# Mutating a minibinder against a Pseudomonas aeruginosa Hpt domain

Target, from an Hpt domain-containing protein of Pseudomonas aeruginosa: LNQKRLQRMGAEKIHEWLILFKQHALPLLDEIDIARASQDNEKIKRAAHQLKSSCSSLGMRSASQQCAQLEQQPLSAPLPHEEITRSVAALEAWLIRKT

Starting binder, 94 residues: MSEEEREEEEEEEYDWLYDQLDFAYDPVKRYASKARKSGSGDIEREFRKLLKLIQRVKDSDYDPEEIEKALDRITKEALRLIRKLQKAERRRRR

The two are predicted to dock like this:
Amino acid sequence: LNQKRLQRMGAEKIHEWLILFKQHALPLLDEIDIARASQDNEKIKRAAHQLKSSCSSLGMRSASQQCAQLEQQPLSAPLPHEEITRSVAALEAWLIRKT
Amino acid sequence: MSEEEREEEEEEEYDWLYDQLDFAYDPVKRYASKARKSGSGDIEREFRKLLKLIQRVKDSDYDPEEIEKALDRITKEALRLIRKLQKAERRRRR
Repeated sequence: LNQKRLQRMGAEKIHEWLILFKQHALPLLDEIDIARASQDNEKIKRAAHQLKSSCSSLGMRSASQQCAQLEQQPLSAPLPHEEITRSVAALEAWLIRKT
Repeated sequence: MSEEEREEEEEEEYDWLYDQLDFAYDPVKRYASKARKSGSGDIEREFRKLLKLIQRVKDSDYDPEEIEKALDRITKEALRLIRKLQKAERRRRR
């Protein structure tokens, strides 16, 4: 996580962006699952590209890098689902620790 | 701090803010299409006005503080419109 950007945004903005991220990212993850099963290379690349930007915007550096790998190797790269889930949990924990 | 480090930090700040604008654009566009498909033309028009605002900010000469203020308004409006569409969709399912 990019701590400098998180502190600049503050808890309220992070909360709002996380809500929007969940609305956007969950459908894209589902699209990747479907496209991977059907070996639809171009659909995986498009979804991964959008996820990469979304992860970067929230400072989810590792997840963004995994999305970039998936964009380059859509049929063979590891899927980012677990890393995204972990990063969201970390952001939610960060929001709770506000004192 | 060297001048190169300062310039890199400023460029990274603009890059990050533009990443946020791009991120906001995608779900708003998706929801505009969803609103059209569900028969909510008034809500679609509101989403498309928001898309135009995002593009104007991207094309602007705004400094980082001005972009951040615009992003705050954009995010709040996007969430408001999403809730409005969800409410309208539930009424039609009756």

The site lies on the target's helices. It has a hydrophobic patch around W17, L20 and F21, with the serines S53, S54 and S57 nearby and charged residues such as R8, E12, E16 and E31 around it. The binder meets this surface with its first and third helices.

Nothing here is measured: the structures are computed, and every verdict on binding is a prediction from those models. Each candidate is compared with the reference, the best design up to that point.

## 1. Q20L

Q20, on the binder's first helix, rests against the target's W17 and S57. With leucine in its place, predicted binding is greatly improved, and this candidate becomes the reference.

Leucine touches the same two residues. Nearby, binder F23 now reaches target L58, while binder A24 and T75 meet W17. T75 leaves target E16, and binder D19 loses its hydrogen bond to S56. Leucine probably suits the tryptophan ring because it covers the surface compactly without burying a polar amide.

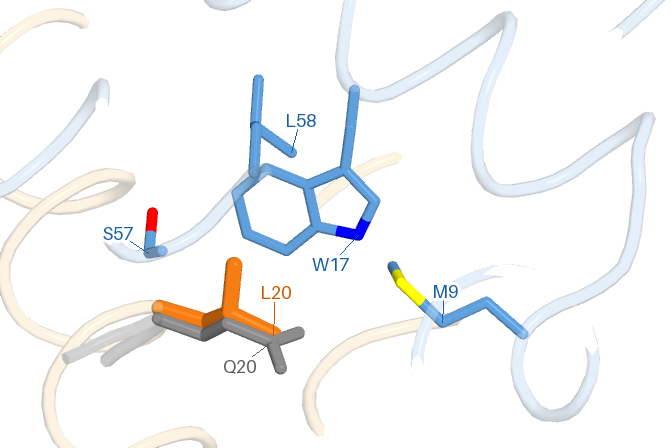
Q20L, with the old side chain in gray, the new one in orange, and target residues M9, W17, S57 and L58 in blue. Each close-up shows one of several predicted models, with close polar atoms joined by dashes; the text follows the consensus of the predictions, so the two can differ.

## 2. E12D and E13A

Both mutations fall on the first helix, where binder E12 grazes target R5 and binder E13 forms a salt bridge with R8. Predicted binding is reduced.

Aspartate still only brushes R5, and alanine makes no lasting contact. New interactions elsewhere, including a salt bridge from binder E68 to target K13, do not compensate. The missing ion pair with R8 is the likely cost, though the two mutations are not separated here.

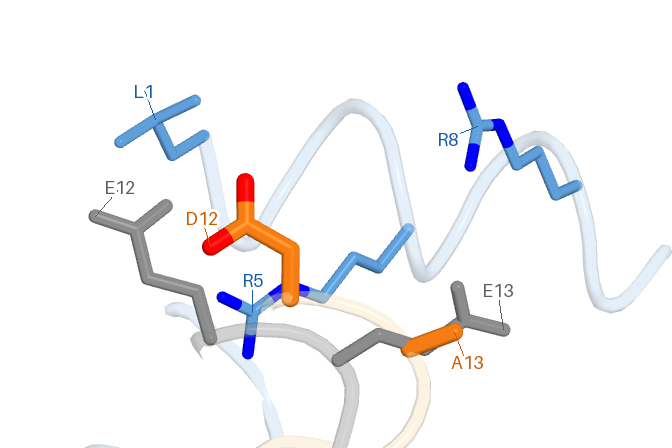
E12D and E13A beside target residues L1, R5 and R8.

## 3. E12D and Y31W

This candidate shortens binder E12, at the fringe near target R5, and enlarges Y31, which lies against target Q23 and hydrogen-bonds to it. The pair is predicted to be severely damaging.

The binder can no longer be placed reliably, so there are no new contacts to interpret. Either mutation, or both, could be responsible.

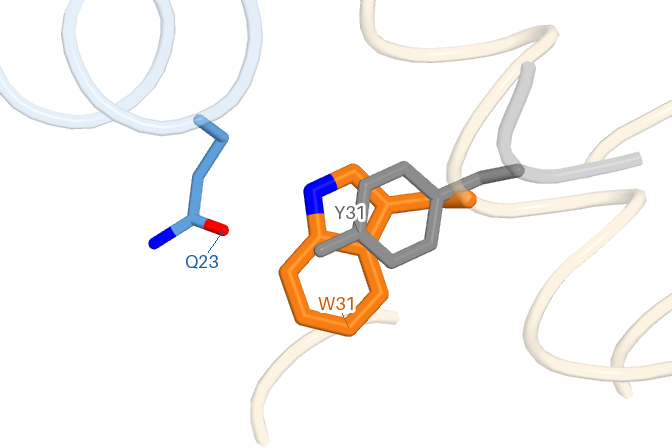
Y31W next to target Q23.

## 4. W16Q and R83K

Binder W16 lies against target R5, M9 and S57 and donates a hydrogen bond to the S57 backbone. R83, on the third helix, has no regular partner on the target. Changing both leaves predicted binding sharply reduced.

The model finds no convincing bound arrangement. Suspicion falls on W16Q, which removes a large interface ring, whereas R83K keeps the charge at a position away from the contacts.

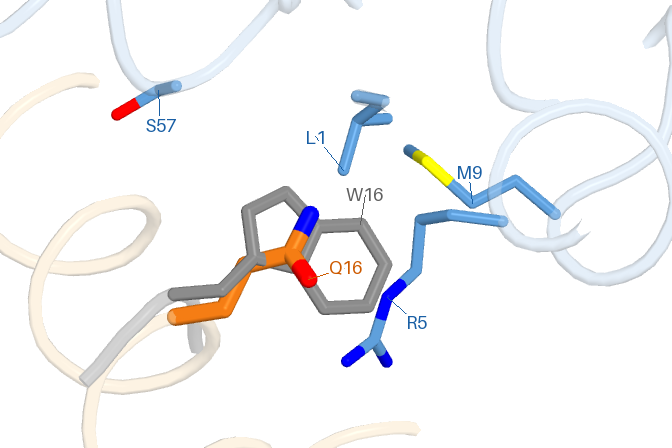
W16Q among target residues L1, R5, M9 and S57.

## 5. K76E

On the binder's third helix, K76 forms salt bridges with the target's E12 and E16. Reversing its charge is predicted to be highly damaging.

Glutamate makes no persistent contact with the target. Binder D72 picks up a salt bridge to K13 and T75 touches E16, but neither rescues the design. The likely explanation is that attraction to two carboxylates has become repulsion.

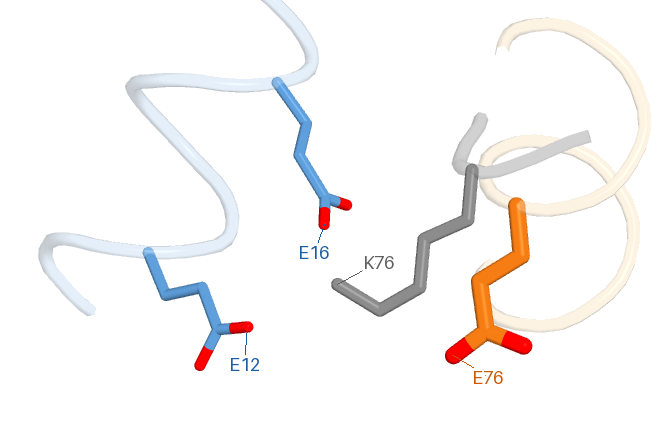
K76E with target residues E12 and E16.

## 6. W16Q

Here the only change is to binder W16, the ring that touches target R5, M9 and S57. Predicted binding is again greatly reduced.

No dependable pose emerges, so W16Q is sufficient to account for candidate 4. Glutamine can donate a hydrogen bond, but it probably cannot replace the broad indole surface that lies against methionine and arginine side chains.

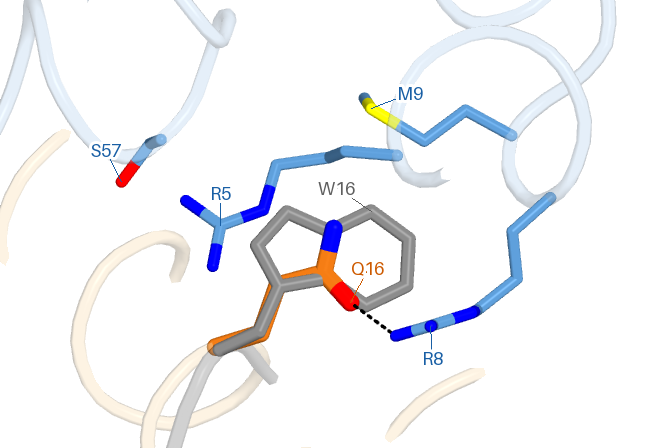
W16Q with target residues R5, R8, M9 and S57.

## 7. W16Q and E77Q

The same substitution at binder W16, beside target R5, M9 and S57, is joined by neutralizing E77, a third-helix residue with no stable target contact. The combination is predicted to be very damaging.

The binder's placement remains uncertain. Since W16Q does this alone, we learn only that E77Q fails to offset it.

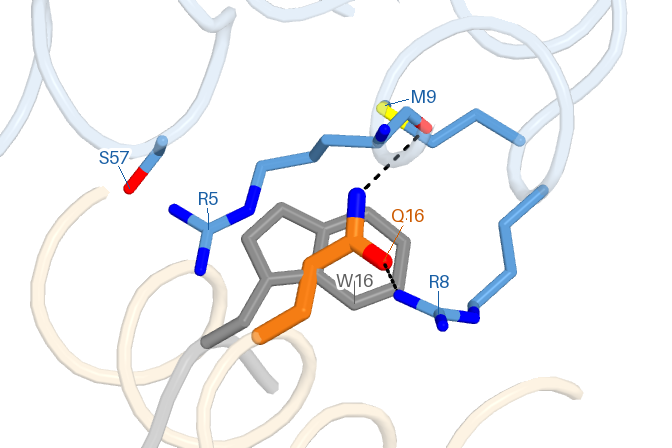
W16Q and the surrounding target residues R5, R8, M9 and S57.

## 8. Y31W

Binder Y31, which both touches and hydrogen-bonds to target Q23, becomes tryptophan with no accompanying change. Predicted binding is reduced by a wide margin.

Tryptophan keeps both interactions with Q23, so the contacts do not explain the loss. The larger ring may simply fit less well. This mutation could account for much of the damage in candidate 3.

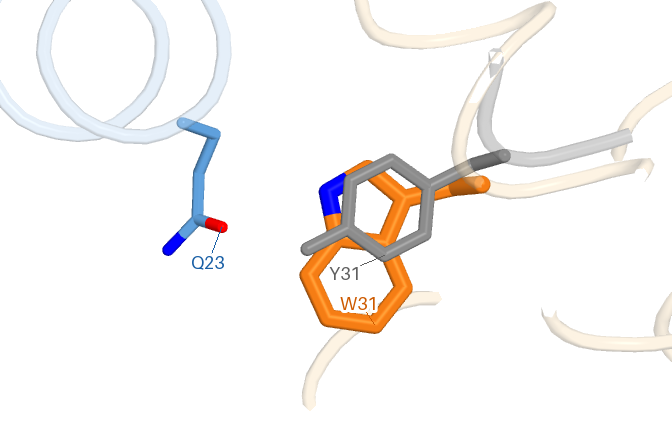
Y31W alongside target Q23.

## 9. L20Y and A78V

Binder L20 sits against target W17 and S57, while A78, on the third helix, just reaches the target's own L20. Enlarging both is predicted to be strongly damaging.

Tyrosine keeps leucine's partners and adds a hydrogen bond to W17, and valine still makes only glancing contact. Binder D19 gains interactions with S56, and E68 with K13. However, binder W16 loses its backbone bond to S57, F23 leaves L58, and Y31 stops packing against Q23. Extra bulk may be displacing the first helix, though neither mutation is tested alone.

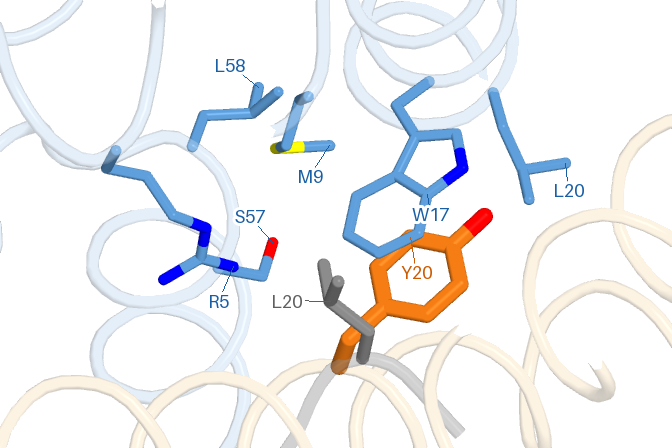
L20Y among target residues R5, M9, W17, L20, S57 and L58.

## 10. K76D

Aspartate replaces binder K76, the lysine paired with target E12 and E16. Predicted binding is heavily reduced.

This time the model cannot settle on a complex. Two acids of different lengths have now fared badly here, which points to charge as the problem.

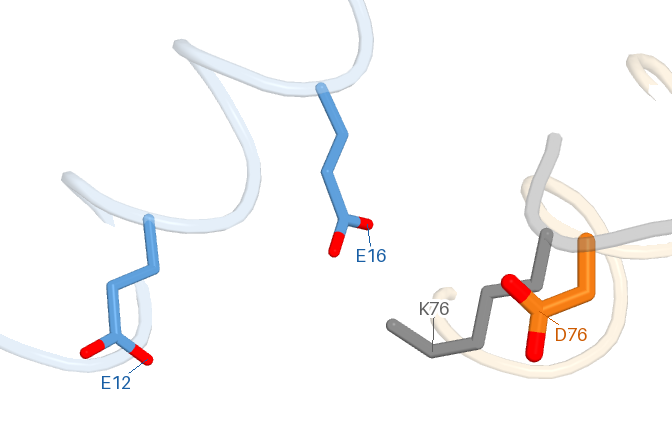
K76D near target residues E12 and E16.

## 11. E13A

Binder E13, a salt-bridge partner of target R8, is trimmed to alanine by itself. The mutation is predicted to be damaging.

Alanine hardly reaches R8. Binder D19 gains a backbone hydrogen bond with S57, binder L20 touches M9, and T75 shifts from W17 to E16. These adjustments apparently cannot replace the ion pair, and E13A is enough to explain the direction of candidate 2.

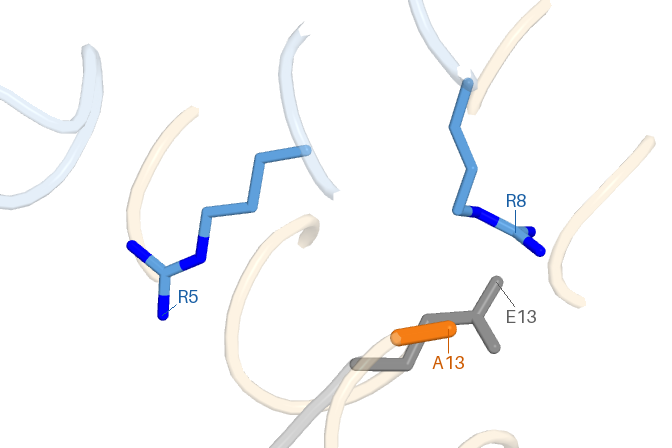
E13A with target residues R5 and R8.

## 12. E9K and E68D

Binder E9, on the first helix, has no consistent target contact, while E68, on the third, forms another salt bridge with R8. With lysine and aspartate at these positions, predicted binding is reduced.

The new lysine also finds no partner, and the shorter acid pairs with target K13 in place of R8. That may be a poor trade, but E9K also adds positive charge to a binder facing a basic patch, so the cause stays open.

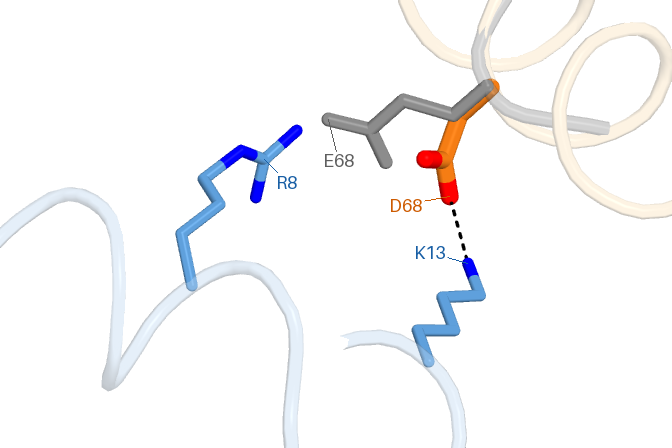
E68D with target residues R8 and K13.

## 13. F23K and P27S

Binder F23 occupies the middle of the site, touching target W17, L20, F21, H24, S54 and L58. One turn along, binder P27 rests on H24. Replacing both is predicted to be severely damaging.

No trustworthy pose remains. Burying a lysine charge in a largely hydrophobic pocket is a plausible cause, although losing the proline could contribute.

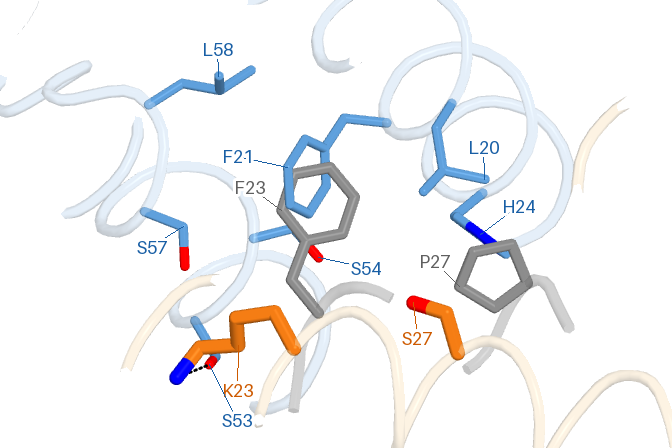
F23K and P27S with target residues L20, F21, H24, S54, S57 and L58.

## 14. L20H

Histidine takes the place of binder L20, against target W17 and S57. Predicted binding is markedly reduced.

The model gives no secure placement for the binder. Glutamine, histidine and tyrosine (the last alongside A78V) have all done worse than leucine, suggesting that this position favors a compact, wholly nonpolar side chain.

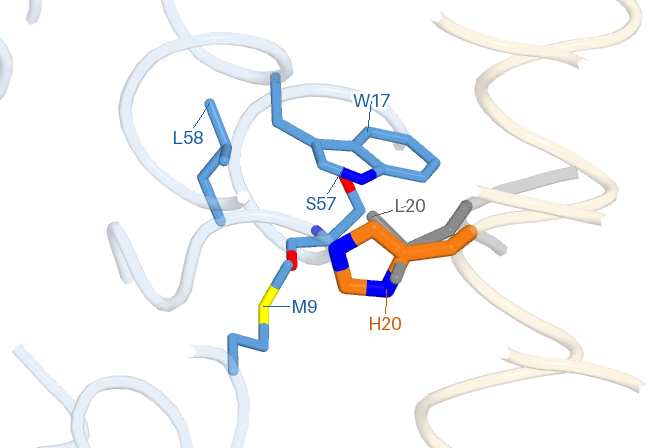
L20H among target residues M9, W17, S57 and L58.

## 15. E68Q

This mutation keeps the length of binder E68 but removes the charge that pairs with target R8. It is predicted to be damaging.

Glutamine holds no lasting contact with the target. Because the shape barely changes, charge is the likely reason. Together with E13A, this suggests that R8 is best met by both glutamates.

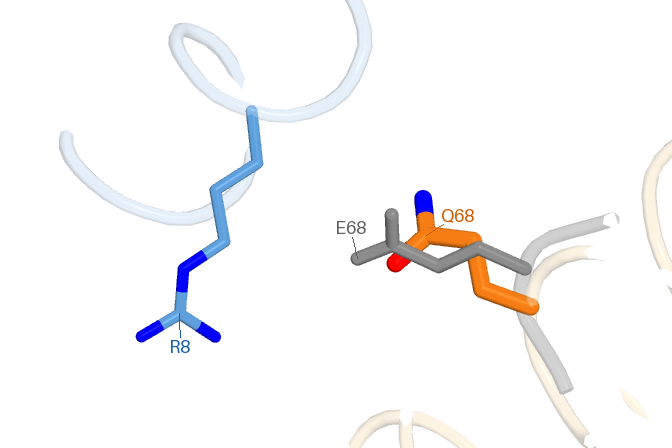
E68Q next to target R8.

## 16. F23L and P27Q

Binder F23, in the pocket lined by target W17, L20, F21 and L58, becomes leucine, and binder P27, against target H24, becomes glutamine. Predicted binding is greatly reduced.

The bound arrangement is too uncertain to read contacts from. Leucine might underfill the pocket, or glutamine might alter the local helix shape and the fit against H24. This pair cannot distinguish the two.

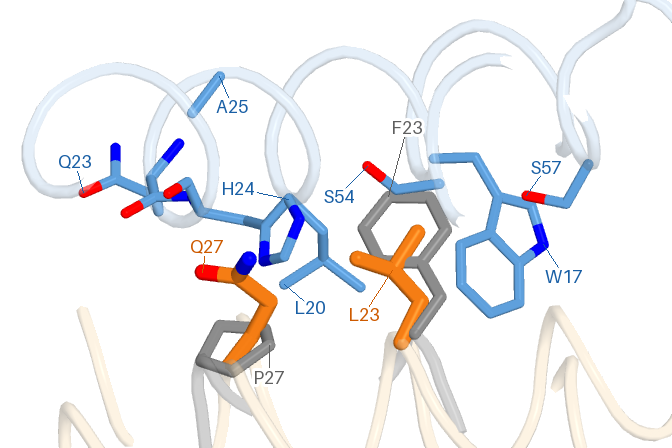
F23L and P27Q, overlaid on the reference's pose, with target residues W17, L20, Q23, H24, S54 and S57.

## 17. F23L and T75V

Leucine again replaces binder F23 in the central pocket, now together with valine at T75, a third-helix residue touching target W17 and L20. The pair is predicted to be highly advantageous and becomes the reference.

Leucine keeps all of phenylalanine's partners, and valine lies against target E16 and W17. Binder D19 gains a hydrogen bond to S53, binder P27 touches Q23, and D72 exchanges an unfavorable approach to E16 for a salt bridge with K13.

Valine swaps threonine's hydroxyl for a methyl group, which may suit W17, while leucine may let the helix settle more closely. Neither can be credited alone. Still, leucine evidently can fit at position 23, which makes P27Q the stronger suspect in candidate 16.

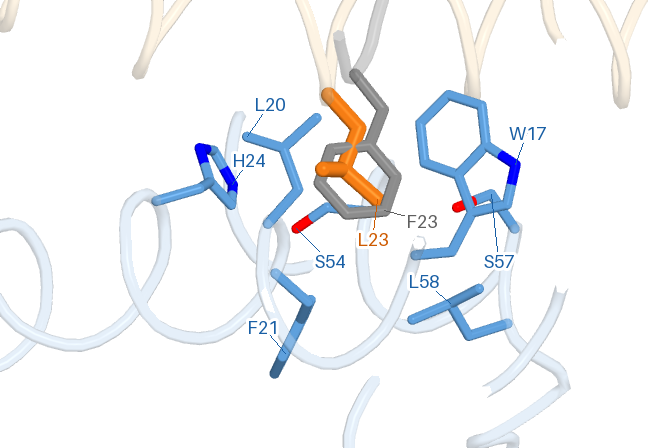
F23L among target residues W17, L20, F21, H24, S54, S57 and L58.

## 18. W16E and P27H

In the new reference, binder W16 contacts target R5, R8, M9 and S57, and binder P27 contacts target L20, Q23 and H24. Mutating both is predicted to be very damaging.

The model yields no reliable complex. Glutamate might seem a match for the arginines, but like glutamine it lacks the ring's packing surface. Histidine at position 27 may add to the harm.

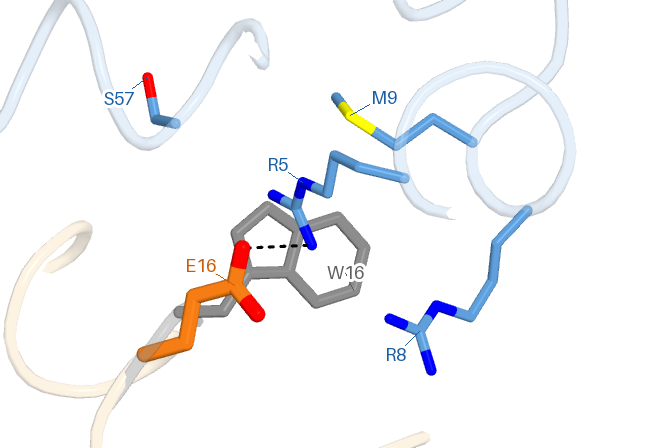
W16E with target residues R5, R8, M9 and S57.

## The resulting design

The best design is candidate 17, which carries Q20L, F23L and T75V. Its interface is modeled with confidence, and its predicted binding is greatly improved over the start.

Final sequence: MSEEEREEEEEEEYDWLYDLLDLAYDPVKRYASKARKSGSGDIEREFRKLLKLIQRVKDSDYDPEEIEKALDRIVKEALRLIRKLQKAERRRRR

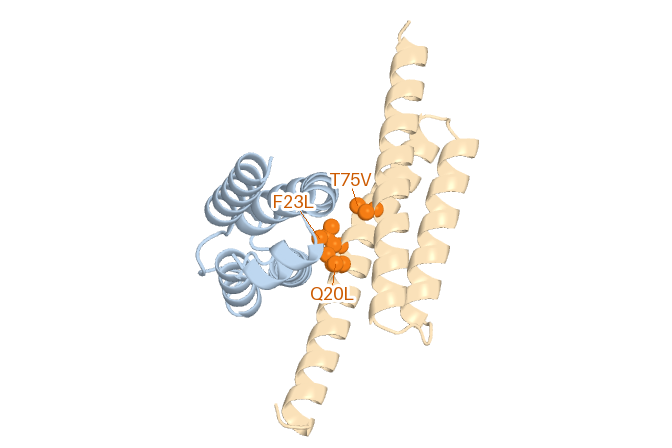
The final complex, with the target in pale blue, the binder in pale orange, and side chains that differ from the start as orange spheres.

## What this target wants

At the center, the predictions favor moderately sized aliphatic side chains around target W17: leucine at binder position 20, and leucine at 23 paired with valine at 75. Polar or charged replacements at 20 and 23 appear only in poorer designs. Position 16 favors tryptophan, which covers target R5, R8 and M9 and hydrogen-bonds to the S57 backbone.

Around this core, the models favor complementary charges: glutamates at binder positions 13 and 68 for target R8, and lysine at 76 for the acidic patch at E12 and E16. Avoid removing those acids, and especially avoid an acid at 76.

Toward target Q23 and H24, tyrosine is preferred to tryptophan at binder position 31. Proline is the cautious choice at 27, since every candidate that replaces it fares much worse, although each also carries a second mutation.